The starting design was a nanobody directed at an antibiotic biosynthesis monooxygenase from Pseudomonas. Everything said here about structures and binding comes from computation, not measurement.

Target sequence: MTIEQHLSCRARPGHEVATGTLLRRLAQVTRRAPGCLGCHLQAPSEATGAWRLTGLWISPEALWAASERPSPWLDELLREHCMTLRASTATLSRDARPAA

Starting nanobody: QVQLQESGGGTVQPGGSLKLSCSAAPEISSSIEAMGWFRQAPGQEREFVAGIILLVGSTYYADSVKGRFTISRDNAMNAVYLQMNSVKAEDTAVYYCAASVVLWGGGFSEEAAYWGQGTQVTVSS

In silico complex, binder last:
């Protein structure tokens, strides 16, 4: 059962570089986690105004294994860098194409 | 207005059992990604106890409570429970329910969470 996650972060004024730096490091760590099928970071555009991180996990077990709990990455983003931080987690249907 | 409602706290003897409950208001339940329990003893920082990722039902525990505490949820997915068994004096604390709306991997945010008012658990002989 493939899991898809999204994270959307609107940086505080003056924090665009710091936010991008932290999110690139988070994406890199995420890509290396066992069972991560991919992780893509998208910089803000005029349409979105927000950094967007998308991750794919081969299974719920892989997703659950992947992070410190609670997450200092998420708390640093919210406390220090972001005006907003929104997230969603969803299962993908059987029509998804898992890499494994 | 109350977003999370805790209950079940009280006094228990060492080695005893206690069950805590927490329910989320309907207004926030669709945005919640993870729920869990934290505790804080006087003079100490609040510490993580147990959590559950609602979509997939995965549970996790602080090392200090593994094998003694169990987190669970009801089928309505608006409530979680903490079954506390074999309690020790060091489990004495105010227990807080938390519901986080931000999850990445298996990690959740404390900063983007709703918090209950806390329920006192006292372990005394």
């Amino acid at each position: 059962m493939t899991i898809e996650q999204h994270l959307s972060c609107r940086a505080r004024p003056g924090h665009e570089v710091a936010t991008g730096t932290l999110l690139r490091r988070l994406a890199q760590v995420t890509r290396r986690a066992p069972g991560c099928l991919g992780c893509h970071l998208q910089a803000p555009s005029e349409a979105t105004g927000a950094w967007r991180l998308t991750g794919l996990w081969i299974s719920p077990e892989a997703l659950w294994a992947a992070s410190e709990r609670p997450s200092p990455w998420l708390d640093e983003l919210l406390r220090e860098h972001c005006m907003t931080l929104r997230a969603s987690t969803a299962t993908l249907s059987r029509d998804a194409r898992p890499a494994a | 207005q109350v977003q999370l409602q805790e209950s079940g706290g009280g006094t228990v003897q060492p080695g005893g059992s206690l069950k805590l409950s927490c329910s989320a208001a309907p207004e926030i339940s669709s945005s919640i990604e993870a729920m869990g329990w934290f505790r804080q003893a006087p003079g100490q920082e609040r510490e993580f106890v147990a959590g559950i990722i609602l979509l997939v039902g995965s549970t996790y525990y602080a090392d200090s409570v593994k094998g003694r505490f169990t987190i669970s949820r009801d089928n309505a997915m608006n409530a979680v429970y903490l079954q506390m068994n074999s309690v020790k004096a060091e489990d004495t604390a105010v227990y807080y329910c938390a519901a986080s709306v931000v999850l990445w991997g298996g990690g959740f945010s404390e900063e983007a969470a709703y918090w209950g008012q806390g329920t006192q658990v006292t372990v005394s002989s």

With residues numbered sequentially along each chain, the nanobody's CDR3 placed Trp104 among the target's strands and helices, then ran past target Asp75 and Arg79. CDR1 met the strand around target Thr89, and CDR2 reached that strand and target Pro60 and Trp64. Each design below was compared with its parent, the best design up to that point, and all replacements were in the nanobody.

## Design 1: Ile32 to Val, Trp104 to Arg

Ile32 had no steady contact, whereas Trp104 sat against target Leu7, Leu26, Cys39, Leu53 and Leu74 and hydrogen-bonded to target Thr30. With both replaced, what you got was a large decline in predicted binding. No reliable pose emerged. Arginine probably suited that greasy pocket poorly, though the replacements were not separated.

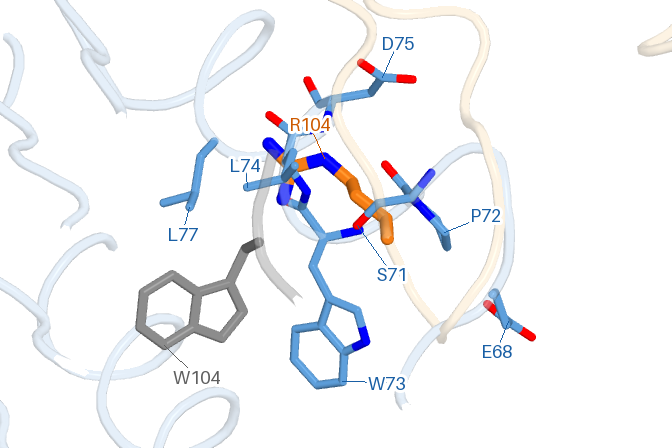
Trp104 to Arg, overlaid on the parent's pose near target Leu74 and Asp75, with the old side chain gray, the new one orange and target residues blue. These views use one predicted model apiece and draw its polar contacts as dashes; the discussion ignores those that don't recur across predictions.

## Design 2: Val101 to Arg

Val101 in CDR3 only grazed target Ala87. For the arginine variant, binding was expected to be stronger than the parent's, and it became the new parent. Arg101 also just grazed Ala87, so the contacts did not explain the gain.

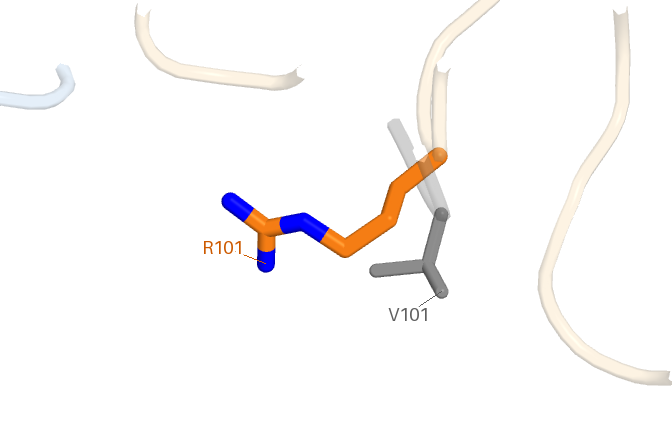
Val101 to Arg, with no target residue near enough to draw.

## Design 3: Glu33 to Gln

Glu33 rested on target Ser88 and hydrogen-bonded to the side chain and backbone of Thr89. Carrying glutamine, the nanobody formed a predicted interaction that roughly matched the parent's, so the parent stayed. Gln33 kept one bond to Thr89 and added contact with target Ala87, suggesting the charge was dispensable.

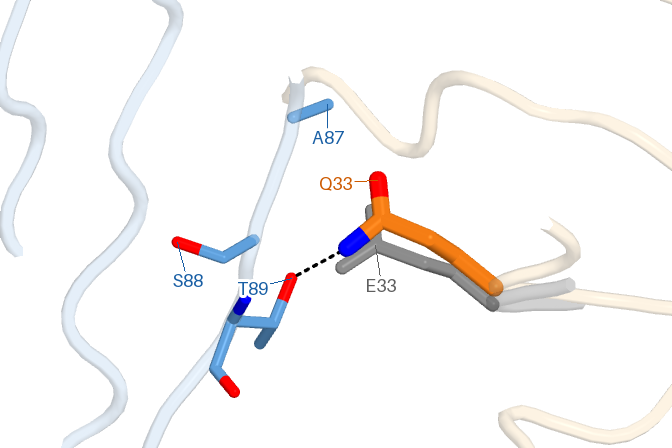
Glu33 to Gln beside target Ala87, Ser88 and Thr89.

## Design 4: Gly106 to Ile, Glu110 to Arg

In CDR3, Gly106 brushed target Ala66, and Glu110 made a backbone hydrogen bond to target Asp75. Predicted affinity fell far below the parent's. Arg110 kept that bond and touched target Pro70, while Ile106 met target Leu26 and Val29. Losing glycine may have distorted the loop, but either replacement could have been responsible.

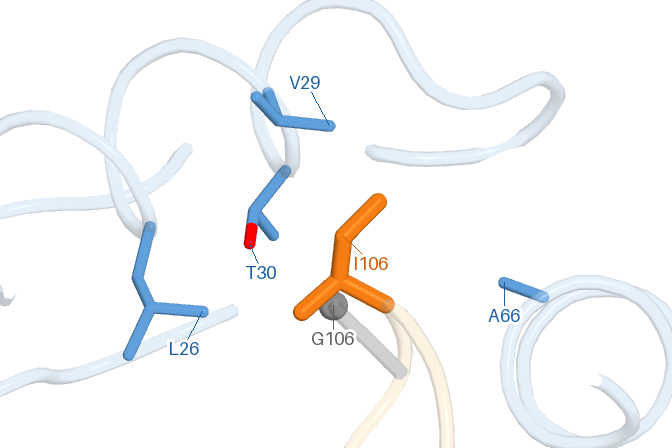
Gly106 to Ile with target Leu26, Val29, Thr30 and Ala66.

## Design 5: Gly105 to Glu

Gly105 hydrogen-bonded through its backbone to target Gln5. Introducing glutamate brought a steep drop in predicted binding, and the complex could not be placed confidently. Next to the enclosed Trp104, there was probably little room for a side chain, especially a charged one.

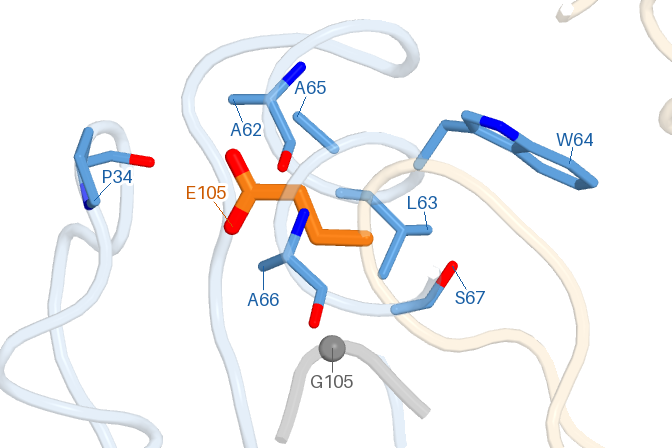
Gly105 to Glu, overlaid on the parent's pose near target Leu63, Trp64 and Ser67.

## Design 6: Leu103 to Met, Trp104 to Tyr

Leu103 lightly touched target Gln5 and Thr89, and Trp104 filled its pocket. This variant was expected to bind far more weakly than the parent. It had no dependable pose. Tyrosine's smaller, more polar ring may not have stood in for the indole, although Met103 could have contributed.

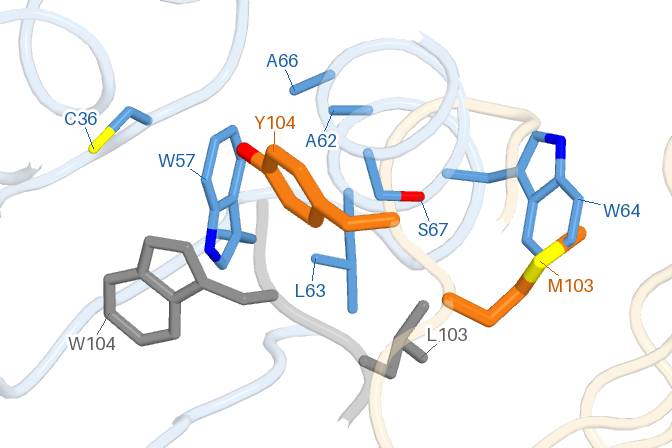
Trp104 to Tyr and Leu103 to Met, overlaid on the parent's pose near target Trp57, Leu63 and Ser67.

## Design 7: Trp104 to Lys

Here the pocket residue, with its hydrogen bond to target Thr30, was changed alone. With lysine, the modelled interaction was much weaker than the parent's, and the pose was unresolved. One replacement sufficed, presumably because a thin, charged chain could not fill a space lined with leucines.

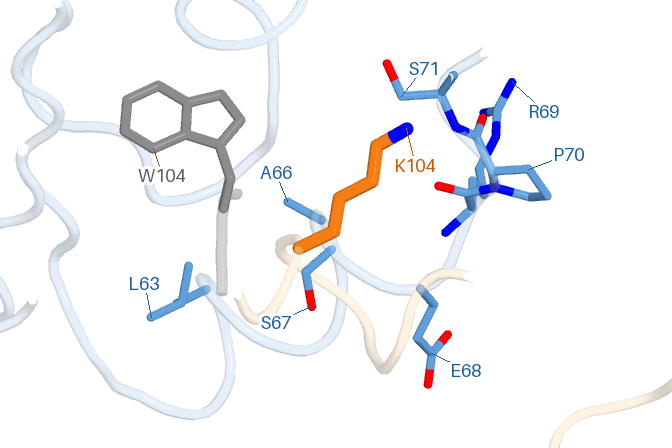
Trp104 to Lys, overlaid on the parent's pose near target Leu63, Ser67 and Arg69.

## Design 8: Glu33 to Gln, Glu111 to Arg

Glu33 bonded to target Thr89, while Glu111 in CDR3 lay along target Asp75 and Leu78 and formed a salt bridge with Arg79. Predicted affinity improved on the parent's, and both replacements were carried forward. Gln33 sat as in design 3. Arg111 switched its salt bridge to Asp75, despite lying near the like-charged Arg79. Since Gln33 alone had been neutral, the gain likely came from Arg111.

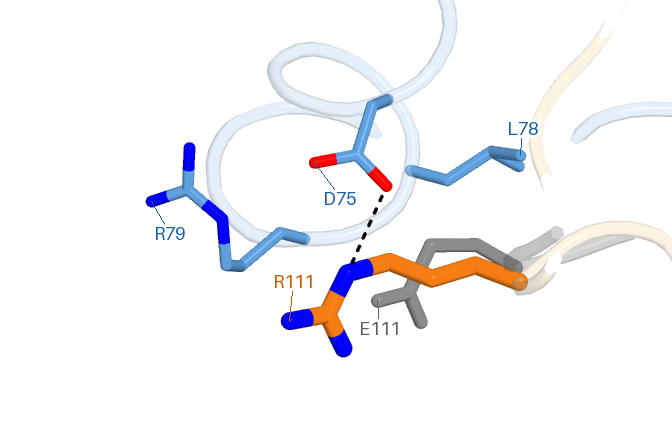
Glu111 to Arg with target Asp75, Leu78 and Arg79.

## Design 9: Trp104 to His, Ala112 to Gly

Trp104 still occupied the pocket, and Ala112 skimmed target Leu78. Replacing them gave a large decline in predicted binding, with no trustworthy pose. Histidine was plausibly too small and polar, though Gly112 might also have loosened the loop.

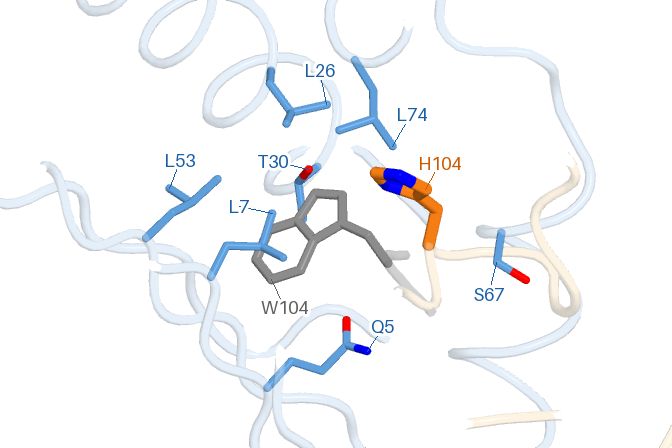
Trp104 to His, overlaid on the parent's pose among target Leu7, Leu26, Thr30 and Leu53.

## Design 10: Gln33 to Met, Arg101 to Lys

Gln33 hydrogen-bonded to target Thr89, and Arg101 lay at the fringe of target Leu78, Leu85 and Ala87. Binding was expected to be far weaker than the parent's. No convincing pose was found. Methionine could not reproduce glutamine's polar bond, a possible cause that could not be separated from the change to lysine.

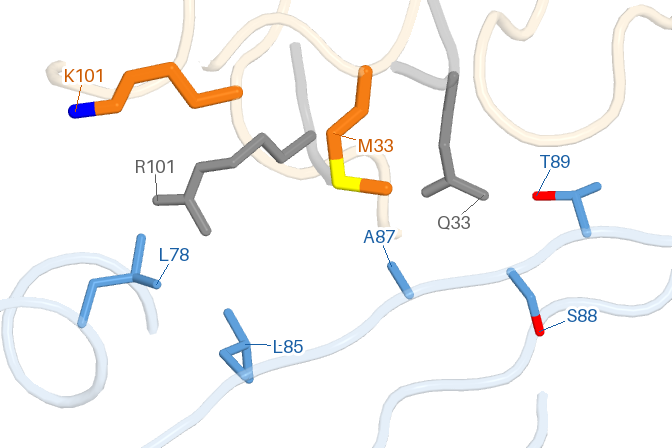
Gln33 to Met and Arg101 to Lys near target Leu85, Ala87 and Thr89.

## Design 11: Gly107 to Lys, Arg111 to Glu

Gly107 made only glancing contacts around target Ser67, and Arg111 paired with target Asp75. Carrying both replacements, the nanobody formed a stronger predicted interaction than the parent and took its place. Lys107 lay against target Trp64 and Ser67, hydrogen-bonding to both, while Glu111 restored the bridge to target Arg79. This sequence differed from design 3 only by Lys107, so its new grip on the helix probably explained the advantage.

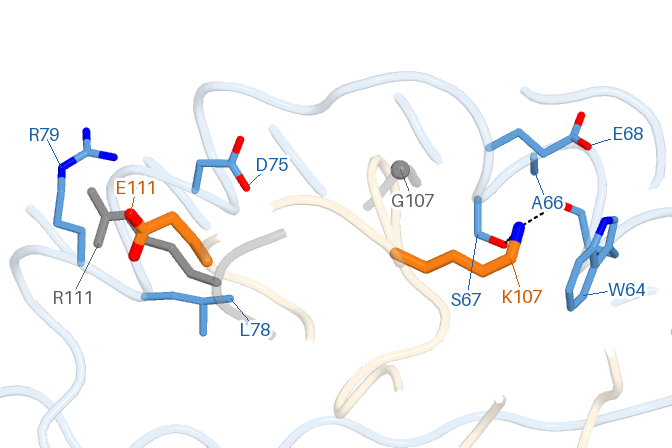
Gly107 to Lys and Arg111 to Glu with target Trp64, Ser67, Asp75 and Arg79.

## Design 12: Met35 to Phe, Lys107 to Arg

Met35 scarcely reached target Trp64, whereas Lys107 bonded to it and to Ser67. Predicted affinity dropped sharply from the parent's. Phe35 had no steady contact, and Arg107 lay against target Ser67, Glu68 and Pro70 without lysine's hydrogen bonds. Keeping the charge may not have been enough, though Phe35 could also have disturbed the nanobody's core.

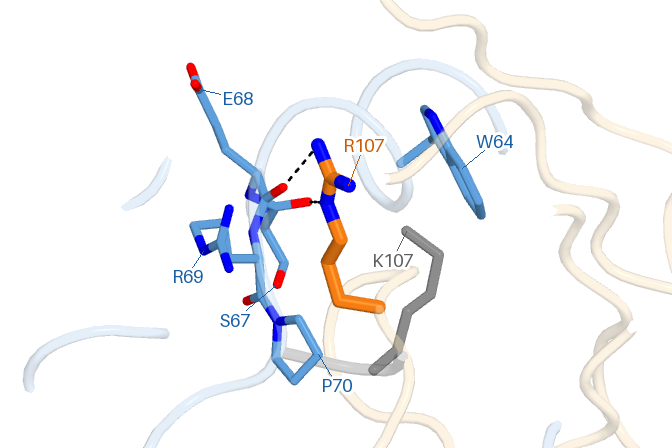
Lys107 to Arg with target Trp64, Ser67, Glu68 and Pro70.

## Design 13: Ile52 to Phe, Arg101 to Tyr

Ile52 in CDR2 grazed target Trp64, and Arg101 grazed target Leu78, Leu85 and Ala87. The two aromatics gave a decline in predicted binding. Tyr101 settled on Leu85 and Phe52 stayed peripheral. Nanobody Gln33 lost its bond to the target Thr89 backbone, but other contacts were gained, leaving the cause unclear.

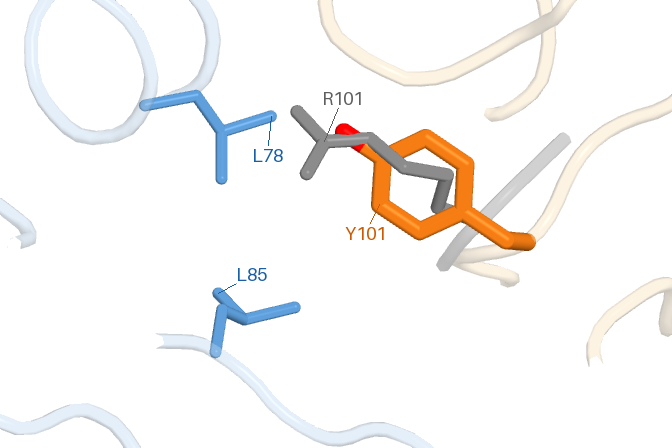
Arg101 to Tyr beside target Leu78 and Leu85.

## Design 14: Gln33 to Glu, Trp104 to Pro

Gln33 bonded to the backbone of target Ala87 and Thr89, and Trp104 remained in its pocket. This variant was expected to bind much more weakly than the parent, and it lacked a reliable pose. Glu33 had been tolerated earlier, so proline, which would leave the pocket empty and constrain the loop, was the likelier cause.

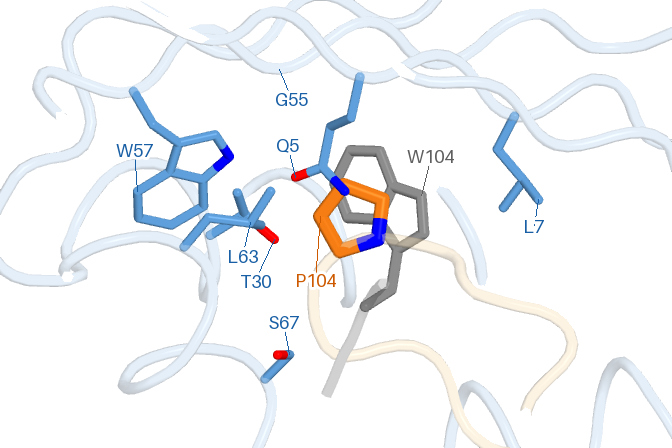
Trp104 to Pro, overlaid on the parent's pose near target Gln5, Leu7 and Thr30.

## Design 15: Ala34 to Val, Ser58 to His

Ala34 and Ser58 made faint contact with target Trp64 and Pro60, respectively. With both enlarged, the modelled interaction was weaker than the parent's. Each now pressed on its target neighbor, but nanobody Gln33, Ile53 and Leu55 each lost a contact. The added bulk may have nudged CDR1 and CDR2 out of position.

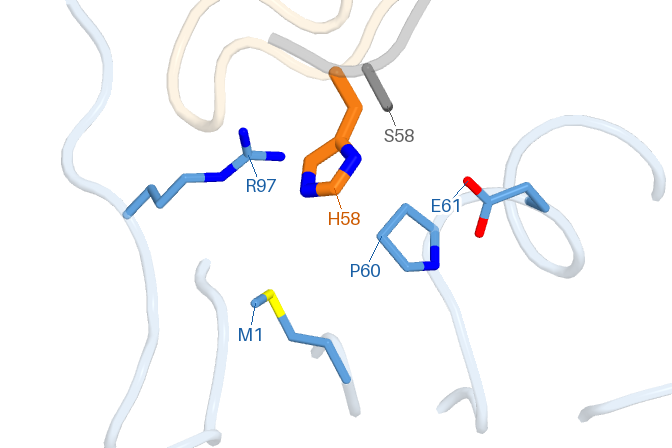
Ser58 to His near target Met1, Pro60 and Glu61.

## Design 16: Ile53 to Leu, Phe108 to Thr

Ile53 and Phe108 both leaned on target Trp64, with Ile53 also reaching Pro60. Predicted affinity fell far below the parent's. Leu53 retained only Trp64, Thr108 merely brushed target Leu74, and nanobody Phe48 lost its own contact with Trp64. The pair seemed to dismantle the hydrophobic cluster around that ring.

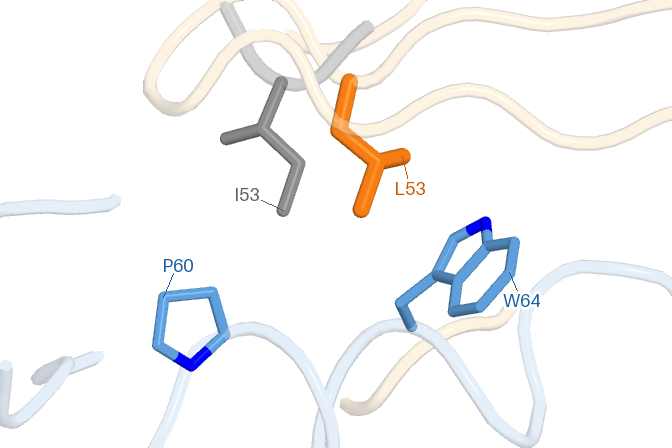
Ile53 to Leu with target Pro60 and Trp64.

## What the predictions favored

The best overall was design 11, which carried Glu33 to Gln, Val101 to Arg and Gly107 to Lys. It had a confidently modelled interface and was predicted to bind far better than the start.

Final nanobody: QVQLQESGGGTVQPGGSLKLSCSAAPEISSSIQAMGWFRQAPGQEREFVAGIILLVGSTYYADSVKGRFTISRDNAMNAVYLQMNSVKAEDTAVYYCAASRVLWGGKFSEEAAYWGQGTQVTVSS

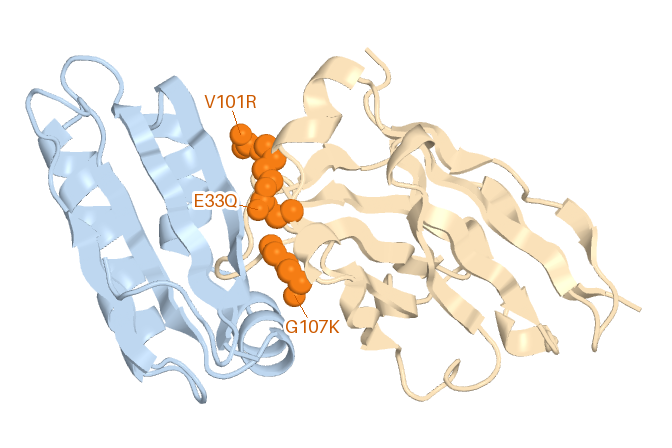
The final complex, with the target pale blue, the nanobody pale orange and side chains that differ from the start as orange spheres.

Above all, the predictions favored tryptophan at nanobody position 104, in the pocket formed by target Leu7, Leu26, Thr30, Cys39 and Leu53, with glycines following at 105 and 106. Around target Trp64, they favored the nanobody's hydrophobic Phe48, Ile53, Tyr60 and Phe108, plus Lys107 hydrogen-bonding to Trp64 and Ser67.

Elsewhere on the nanobody, position 33 suited glutamine or glutamate bonding to the target strand at Thr89. Position 111 accepted either charge, pairing with target Asp75 or Arg79, and arginine was favored at 101 for no evident reason.

The models argued against replacing Trp104, adding side chains just after it, or thinning the cluster around target Trp64. Extra bulk at lightly touching CDR1 and CDR2 positions also accompanied weaker predicted binding, although those replacements were only tried in pairs.